# Shaping a nanobody against Amoebiasin-1

The starting design is a nanobody that lies along a strand of Amoebiasin-1, from Entamoeba histolytica, with its CDR3 loop reaching over the neighboring surface. All structures and binding effects described here are computed, not measured.

Target sequence: MSLTEDNNNTTITIAKGENKEIILHGNPTTGYSWVVDSCEGLSNTVEYVADQHAPGICGCGGKYHIKITGTQTGEGKIVLVYRRPWAPNANDRTFTLKVNVQ

Starting nanobody: DVQLVESGGGLVQPGGSLRLSCAASGFTDDRYAMGWFRQAPGKEREFIGAILIRYQIKYYADSEQGRFTISRDNSKNTLYLQMNSLRPEDTAVYYCAKSREIPDNMMRSEGMDYWGQGTLVTVSS

The two are predicted to dock like this:
Amino acid sequence: MSLTEDNNNTTITIAKGENKEIILHGNPTTGYSWVVDSCEGLSNTVEYVADQHAPGICGCGGKYHIKITGTQTGEGKIVLVYRRPWAPNANDRTFTLKVNVQ
Amino acid sequence: DVQLVESGGGLVQPGGSLRLSCAASGFTDDRYAMGWFRQAPGKEREFIGAILIRYQIKYYADSEQGRFTISRDNSKNTLYLQMNSLRPEDTAVYYCAKSREIPDNMMRSEGMDYWGQGTLVTVSS
Repeated sequence: MSLTEDNNNTTITIAKGENKEIILHGNPTTGYSWVVDSCEGLSNTVEYVADQHAPGICGCGGKYHIKITGTQTGEGKIVLVYRRPWAPNANDRTFTLKVNVQ
Repeated sequence: DVQLVESGGGLVQPGGSLRLSCAASGFTDDRYAMGWFRQAPGKEREFIGAILIRYQIKYYADSEQGRFTISRDNSKNTLYLQMNSLRPEDTAVYYCAKSREIPDNMMRSEGMDYWGQGTLVTVSS
């Protein structure tokens, strides 16, 4: 079961070695990307996939697929920031998830 | 000088797989994008996918979801494109590209500064 923006600032529990997917909307044609700011007790990968749209249409955005895996038992955490990677800003949008790894 | 050399193109049957390689040289930083584009006869270059090297974020066009995968071998400075379940409409010249710096929009050809010569992929029985 995938997590979304609605799960921001929540806590989940997973088994060690269990995978979870976070799906966040974004549009890298604006220069912004969901970037991992910190990741504790978990491993992660980040992939963006543009949403399906009519041929010839661009700039419509898509979804970031952030896959996490519990690597250390205990309290884990991942923080993502939606920012231009070269120009972080204190007001950039964030996503925070606490993950209890059992 | 920045050089990009594609290889691995060729003739493949529909439903087949092919892996393209892009050997890259002439740079040492990591604040750039590398990616794959293709151009079919009579069409504009089409974005396939790219990676932001420093952040290891991969970006894919919607039309290729699940069939094409980008990977990179840091030790060889080589970008790969794995193409599965190939169709006749995938017939095109495939280009490797690199930006000088992190581009505002890496999904457009205008965001890239260096281009390989291309490798032809033909999907036909």

Numbering runs sequentially along each chain and follows no antibody scheme.

Binder Lys58 in CDR2 and Tyr60 in the framework pair their backbones with the target strand carrying Val46, Tyr48 and Ala50. The side chains of binder Tyr55, Ile57 and Tyr59 cover largely hydrophobic surface nearby, while framework Asp62 meets target Ala50 through His53. From CDR3, Ile102 rests on target Trp86, Asp104 shares a backbone hydrogen bond with target Gly31, and Asn105 and Met107 touch target Thr29 and Tyr48, respectively.

Each trial modifies the best design so far, called the template, and is judged against it.

## Trial 1: Lys58Leu

Is the Lys58Leu variant a weaker or stronger partner for the target?

Result: Much weaker, by prediction. Binder Lys58 pairs its backbone with target Val46 and Tyr48 and lies against Glu47, where a positive charge is a natural match. With leucine, no reliable binding position emerges, so the cause cannot be traced to a particular contact.

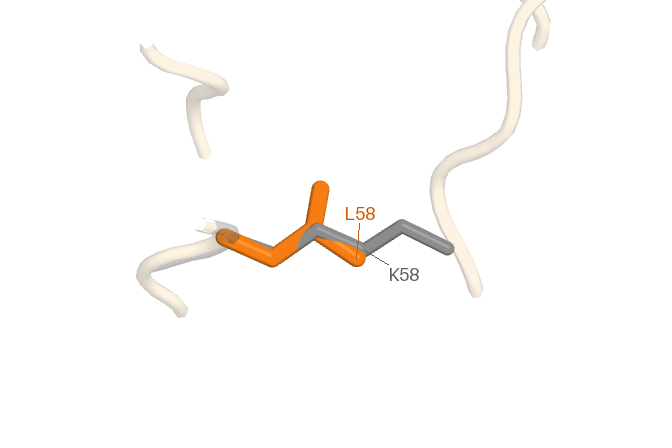
Lys58Leu, with the old binder overlaid on the new pose and no target residue near enough to draw; close-ups show old side chains in gray, new ones in orange and target residues in blue. Each close-up shows one of several predicted models, with close polar atoms joined by dashes; the description keeps to bonds found in a majority of the models.

## Trial 2: Glu101Asp

Does Glu101Asp disrupt the binder's association with the target?

Result: Yes, predicted association is severely disrupted. Binder Glu101 in CDR3 has no lasting target contact, yet shortening it leaves the nanobody's placement uncertain. The contacts do not explain this; the longer side chain may support the loop's shape.

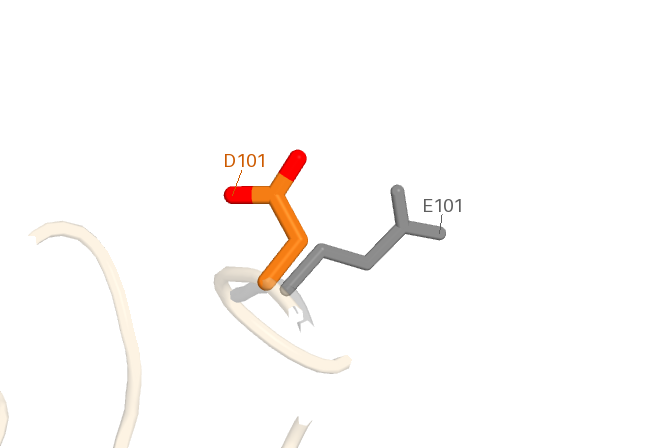
Glu101Asp, with the old binder overlaid on the new pose and no target residue within drawing range.

## Trial 3: Ile102Phe

Should I prioritize Ile102Phe when choosing which binders to make?

Result: Yes; predicted binding rises, and this becomes the template. Isoleucine touches only target Trp86, whereas phenylalanine also reaches Pro85. A flat aromatic face plausibly suits these loop rings well enough to outweigh a lost hydrogen bond between binder Tyr55 and the target's Pro85 backbone.

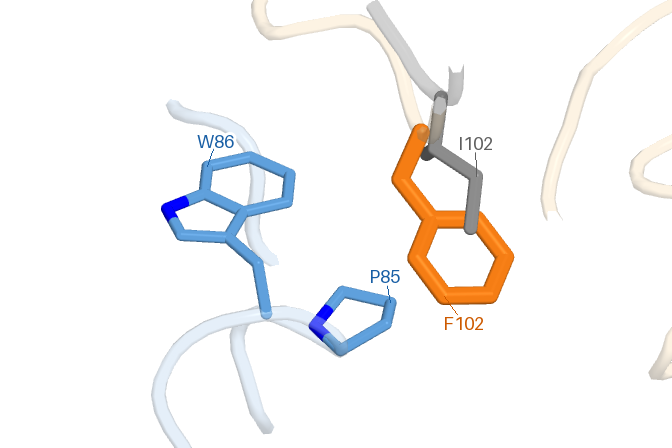
Ile102Phe beside target Pro85 and Trp86.

## Trial 4: Phe102Tyr

Does Phe102Tyr make a weaker or stronger partner?

Result: A far weaker one, as modelled. The ring still meets target Pro85 and Trp86, while binder Ser63 takes over from Gln65 against target Val49. These contacts hardly account for the drop. Perhaps the added hydroxyl is poorly accommodated in nonpolar surroundings.

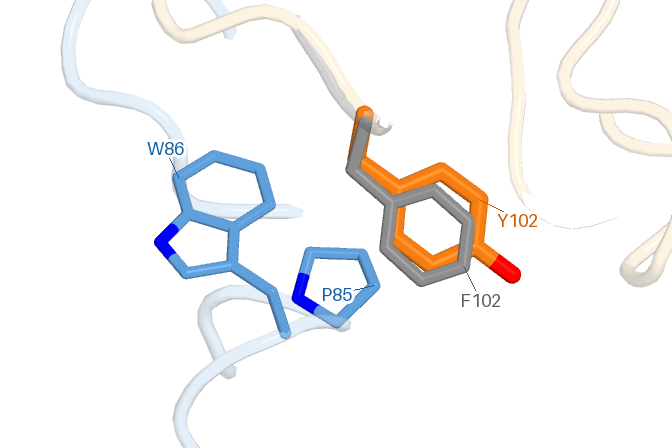
Phe102Tyr beside target Pro85 and Trp86.

## Trial 5: Tyr59Trp

Does Tyr59Trp disrupt association?

Result: Yes, severe disruption is predicted. Binder Tyr59 nestles against target Pro28, Tyr48 and Tyr64 and hydrogen bonds to Ser33. Tryptophan yields no dependable pose, possibly because it is bulkier and lacks the hydroxyl.

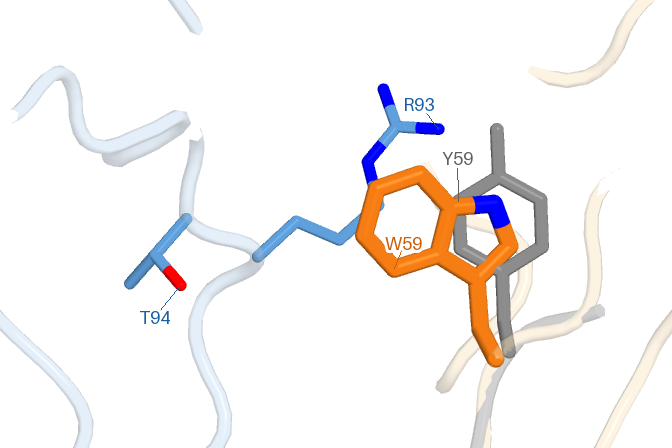
Tyr59Trp, with the old binder overlaid on the new pose and target Arg93 and Thr94 drawn.

## Trial 6: Lys58Leu

Should I prioritize Lys58Leu now that the template carries Phe102?

Result: No particular reason; predicted binding is about unchanged, and the template stays. Leucine keeps the backbone pairing with target Val46 and Tyr48 and the contact with Glu47. Binder Asp62 gains a hydrogen bond to target His53, while binder Gln65 leaves target Val49. The contrast with trial 1 suggests that Phe102 makes the interface more forgiving, and that lysine's charge is dispensable here.

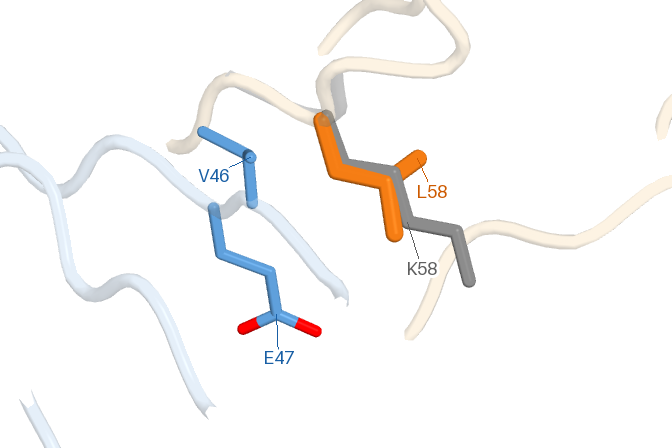
Lys58Leu beside target Val46 and Glu47.

## Trial 7: Ile57Phe

Is the Ile57Phe variant a weaker or stronger partner?

Result: Much weaker, the prediction says. Binder Ile57 sits against target Val35 and Val46, but the phenylalanine variant cannot be placed with confidence. A large ring may not fit so close to the paired strands.

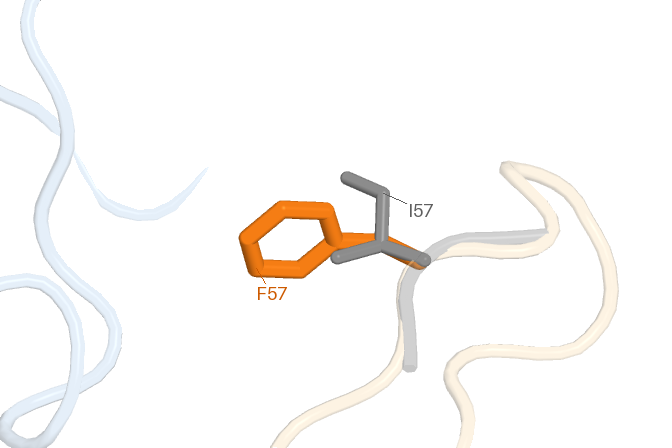
Ile57Phe, with the old binder overlaid on the new pose and no target residue close enough to show.

## Trial 8: Lys58Ser

Does Lys58Ser interfere with association?

Result: Yes, computed association suffers greatly. The lysine's contacts with target Val46, Glu47 and Tyr48 give way to an uncertain pose. Since leucine is tolerated on this same template, lost charge alone is an unlikely cause. Serine may be too small to support the local packing.

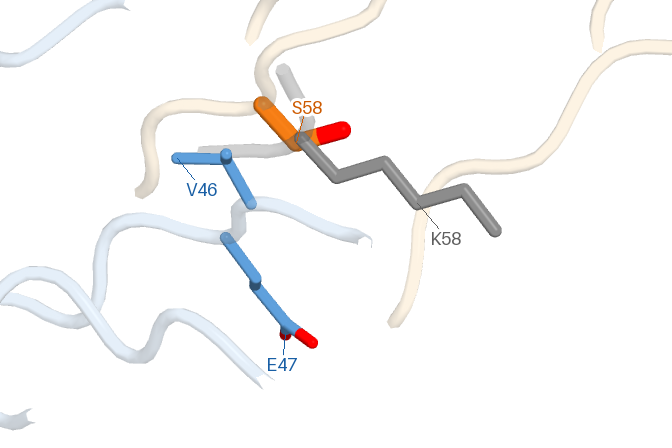
Lys58Ser with target Val46 and Glu47.

## Trial 9: Ile57Val/Met106Ile

Does Ile57Val/Met106Ile deserve priority?

Result: Yes; expected binding rises, and both replacements enter the template. The smaller binder Val57 keeps target Val46 but releases Val35. In CDR3, Met106 has no stable contact, and Ile106 only grazes target Pro28. Binder Tyr60 also gains contact with target Glu47. The strands may settle together more comfortably, but neither replacement can be credited alone.

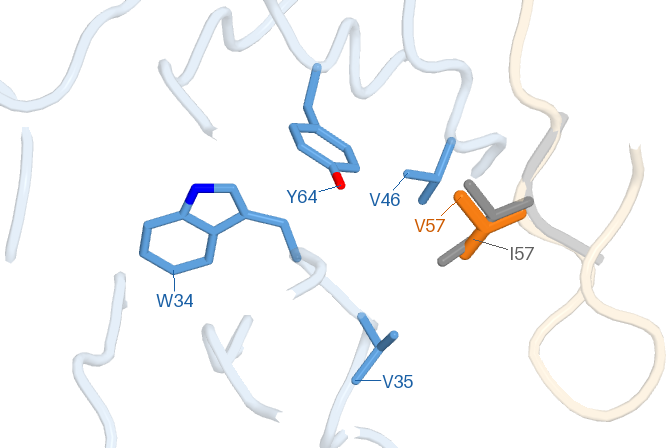
Ile57Val among target Trp34, Val35, Val46 and Tyr64.

## Trial 10: Tyr59Trp

On this new template, is the Tyr59Trp variant a weaker or stronger partner?

Result: Again far weaker in prediction. Tyrosine's fit against target Pro28, Tyr48 and Tyr64, with its hydrogen bond to Ser33, is replaced by no trustworthy arrangement. Seeing this on different templates suggests that the site is particular about shape and polarity.

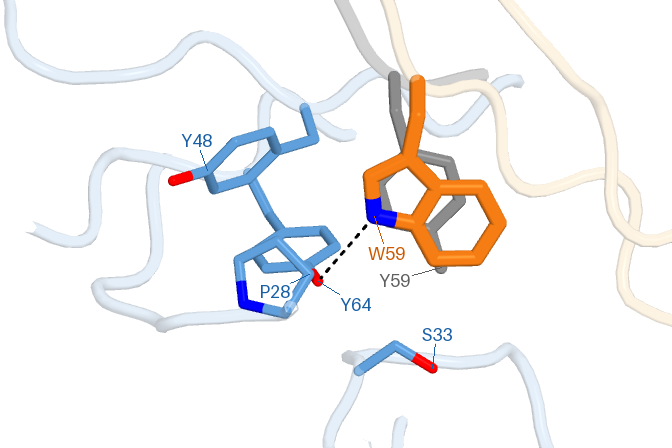
Tyr59Trp with target Pro28, Ser33, Tyr48 and Tyr64.

## Trial 11: Lys58Asn/Asp104Val

Does Lys58Asn/Asp104Val disrupt association?

Result: No, modelled association is essentially unaffected, and the template stays. Binder Asn58 keeps the strand pairing but loses contact with target Glu47. Binder Val104 trades the backbone bond to target Gly31 for contact with Trp86, and binder Met107 reaches target Pro28. The replacements could be individually neutral or could offset each other.

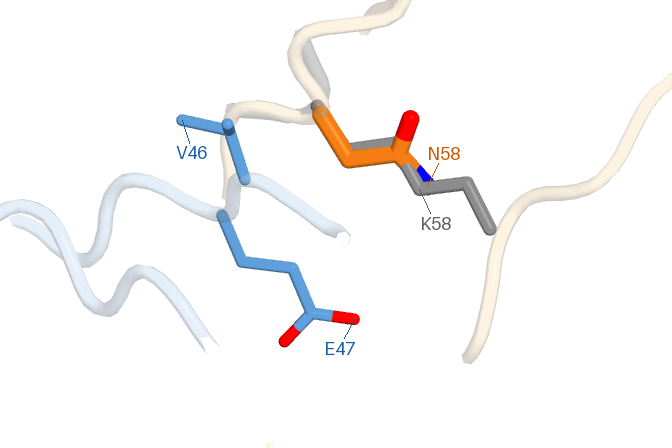
Lys58Asn beside target Val46 and Glu47.

## Trial 12: Tyr55Ile/Asp104Phe

Should I prioritize Tyr55Ile/Asp104Phe?

Result: No, deprioritize it; predicted binding falls. Binder Tyr55 spans target Val35 and Pro85, whereas isoleucine reaches only Val35. Binder Phe104 retains the backbone bond to target Gly31 and adds contact with Thr30 and Trp86, while binder Asp62 leaves target Gln52. Reduced coverage of Pro85 may matter, although the replacements' effects cannot be separated.

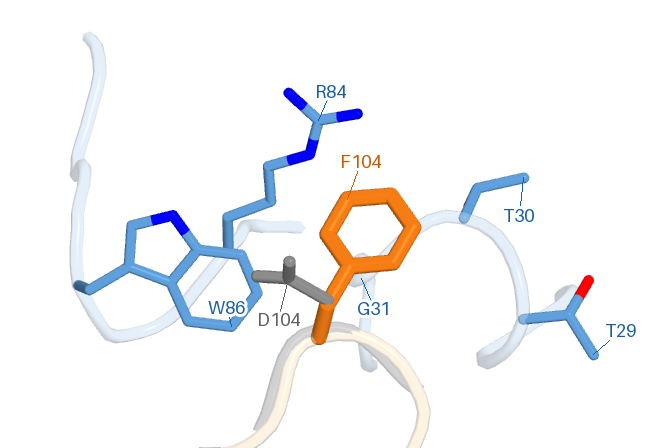
Asp104Phe with target Thr29, Thr30, Gly31, Arg84 and Trp86.

## Trial 13: Tyr55Leu/Asp104Ile

Is the Tyr55Leu/Asp104Ile variant a weaker or stronger partner?

Result: Apparently neither, as computed, so the template stays. Binder Leu55 touches both target Val35 and Pro85, as tyrosine does. Binder Ile104 keeps the bond to target Gly31 and adds contact with Trp86. Binder Gln65 gains a hydrogen bond to the target's Ala50 backbone, and binder Met107 meets target Pro28. Hydrophobic reach may matter more than aromaticity at position 55.

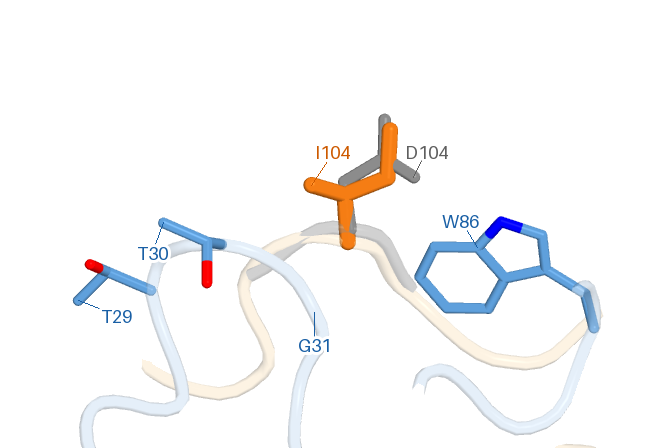
Asp104Ile with target Thr29, Thr30, Gly31 and Trp86.

## Trial 14: Leu52Phe

Does Leu52Phe disturb association?

Result: Yes, the predicted disruption is large. Binder Leu52 in CDR2 only brushes target Pro85, and with phenylalanine no convincing pose is found. So light a contact explains little; the ring might crowd the binder's own loops.

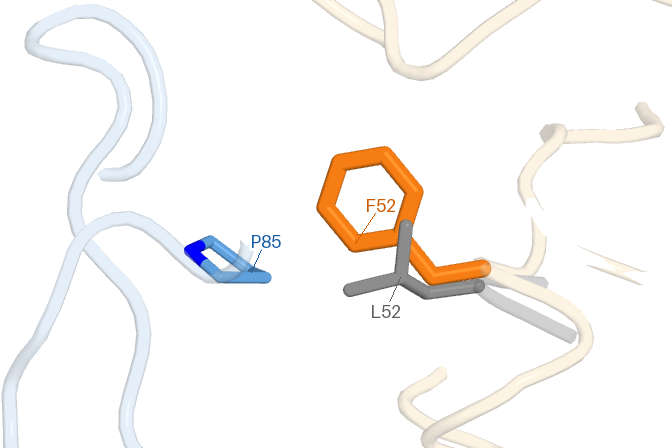
Leu52Phe near target Pro85.

## Trial 15: Asp104Ile

Is Asp104Ile worth prioritizing by itself?

Result: Not particularly; expected binding is about the same, and the template stays. The backbone bond to target Gly31 persists, and isoleucine adds contact with target Trp86. Binder Met107 gains target Pro28, while binder Asp62 loses target Ala50. Extra hydrophobic contact brings no clear benefit here, and comparison with trial 13 suggests that Tyr55Leu is also roughly neutral.

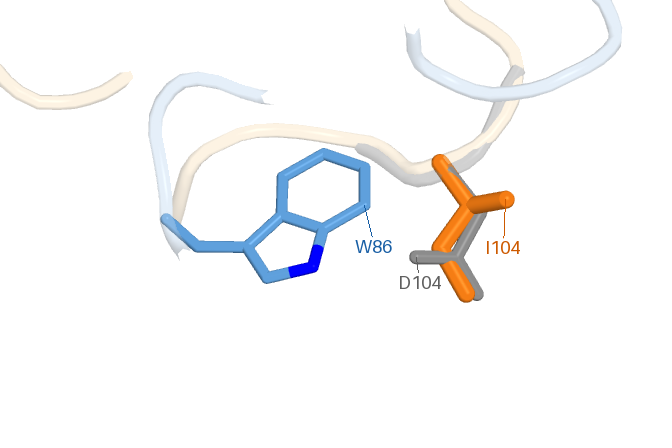
Asp104Ile beside target Trp86.

## Trial 16: Val57Ile/Pro103Gly

Does Val57Ile/Pro103Gly give a weaker or stronger partner?

Result: A much weaker one, by prediction. Binder Ile57 regains target Val35 alongside Val46, and position 103 only skims target Trp86 with either residue. However, binder Asp104 loses its bond to target Gly31, and binder Asn105 and Asp62 lose target Thr29 and Ala50, respectively. Swapping rigid proline for flexible glycine may loosen CDR3, though the reversal at 57 may also contribute.

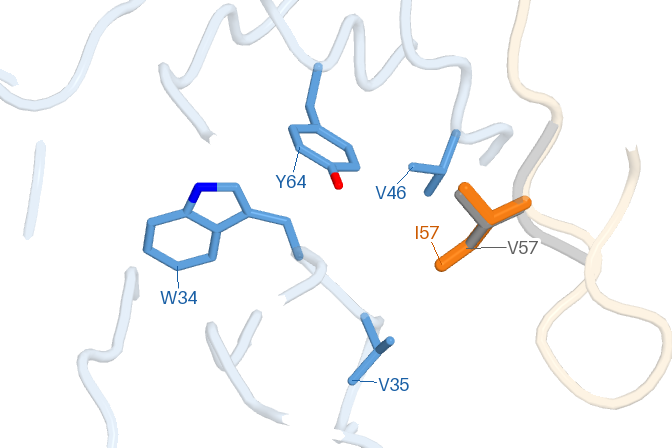
Val57Ile among target Trp34, Val35, Val46 and Tyr64.

## Trial 17: Asp104Arg

Does Asp104Arg disrupt association?

Result: No, predicted association is promoted, and Arg104 joins the template. The backbone bond to target Gly31 gives way to contact with target Trp86. Valine, phenylalanine and isoleucine also reach that ring in variants that do not improve, so contact alone seems insufficient. Arginine's positive group may interact favorably with the aromatic face, a cation–pi effect.

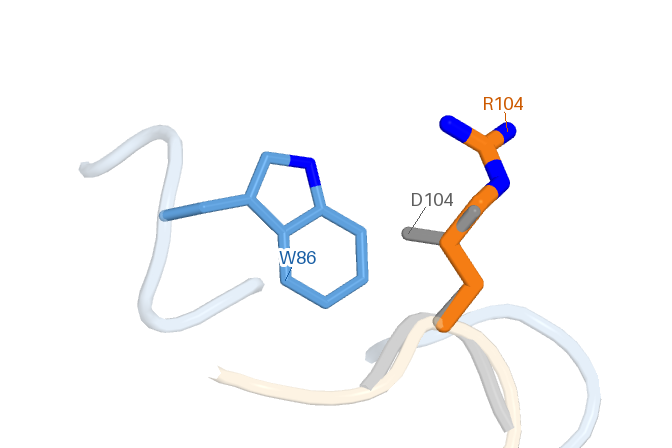
Asp104Arg beside target Trp86.

## Trial 18: Asn105Leu

Should I prioritize Asn105Leu?

Result: No particular reason; computed binding hardly changes, and the template stays. Binder Asn105 touches target Thr29, while leucine finds no consistent partner. Elsewhere, binder Val57 and Ser63 gain target Val35 and Val49, respectively, and binder Glu64 hydrogen bonds to target Gln52. Binder Tyr60 loses its backbone bond to target Ala50, and binder Asp62 leaves target Gln52. These shifts may cancel out.

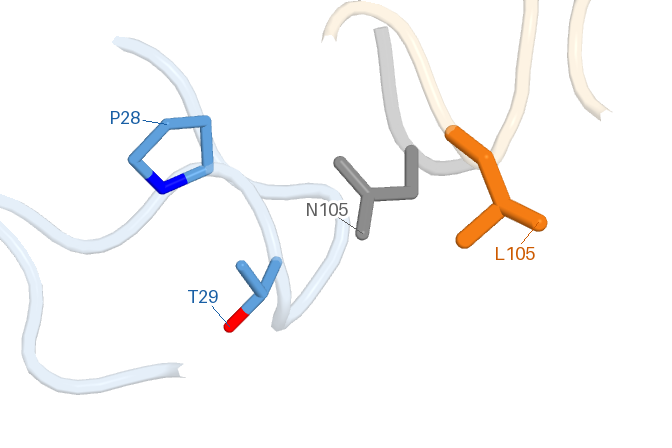
Asn105Leu near target Pro28 and Thr29.

## The resulting design: Ile57Val/Ile102Phe/Asp104Arg/Met106Ile

The best design overall comes from trial 17 and includes the replacements kept from trials 3 and 9. It is predicted to bind far better than the starting nanobody, and its interface is modelled with confidence.

Final nanobody: DVQLVESGGGLVQPGGSLRLSCAASGFTDDRYAMGWFRQAPGKEREFIGAILIRYQVKYYADSEQGRFTISRDNSKNTLYLQMNSLRPEDTAVYYCAKSREFPRNIMRSEGMDYWGQGTLVTVSS

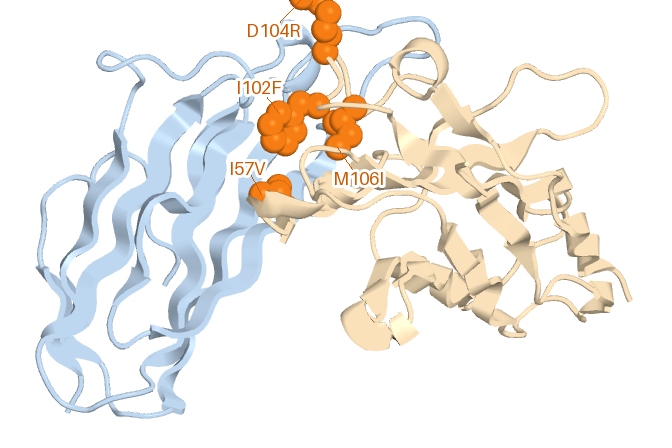
The whole final complex, with the target in pale blue, the binder in pale orange and side chains that differ from the start as orange spheres.

## What this target wants from a binder

The predictions favor backbone pairing between binder positions 58 and 60 and target Val46, Tyr48 and Ala50. Lysine is the safest choice at 58: leucine's tolerance depends on the template, asparagine is tolerated in a combined replacement, and serine fares badly. Alongside this strand, they favor tyrosine at 59, a compact branched residue such as valine at 57, and tyrosine or leucine at 55 to span target Val35 and Pro85.

At the target's Pro85 and Trp86 loop, they favor phenylalanine at binder position 102 and arginine at 104. Position 105 appears less demanding.

They argue against larger rings at 52, 57 and 59 and against a ring hydroxyl at 102. They also favor keeping binder Glu101 and, less certainly, Pro103, which make little target contact but may hold CDR3 in shape.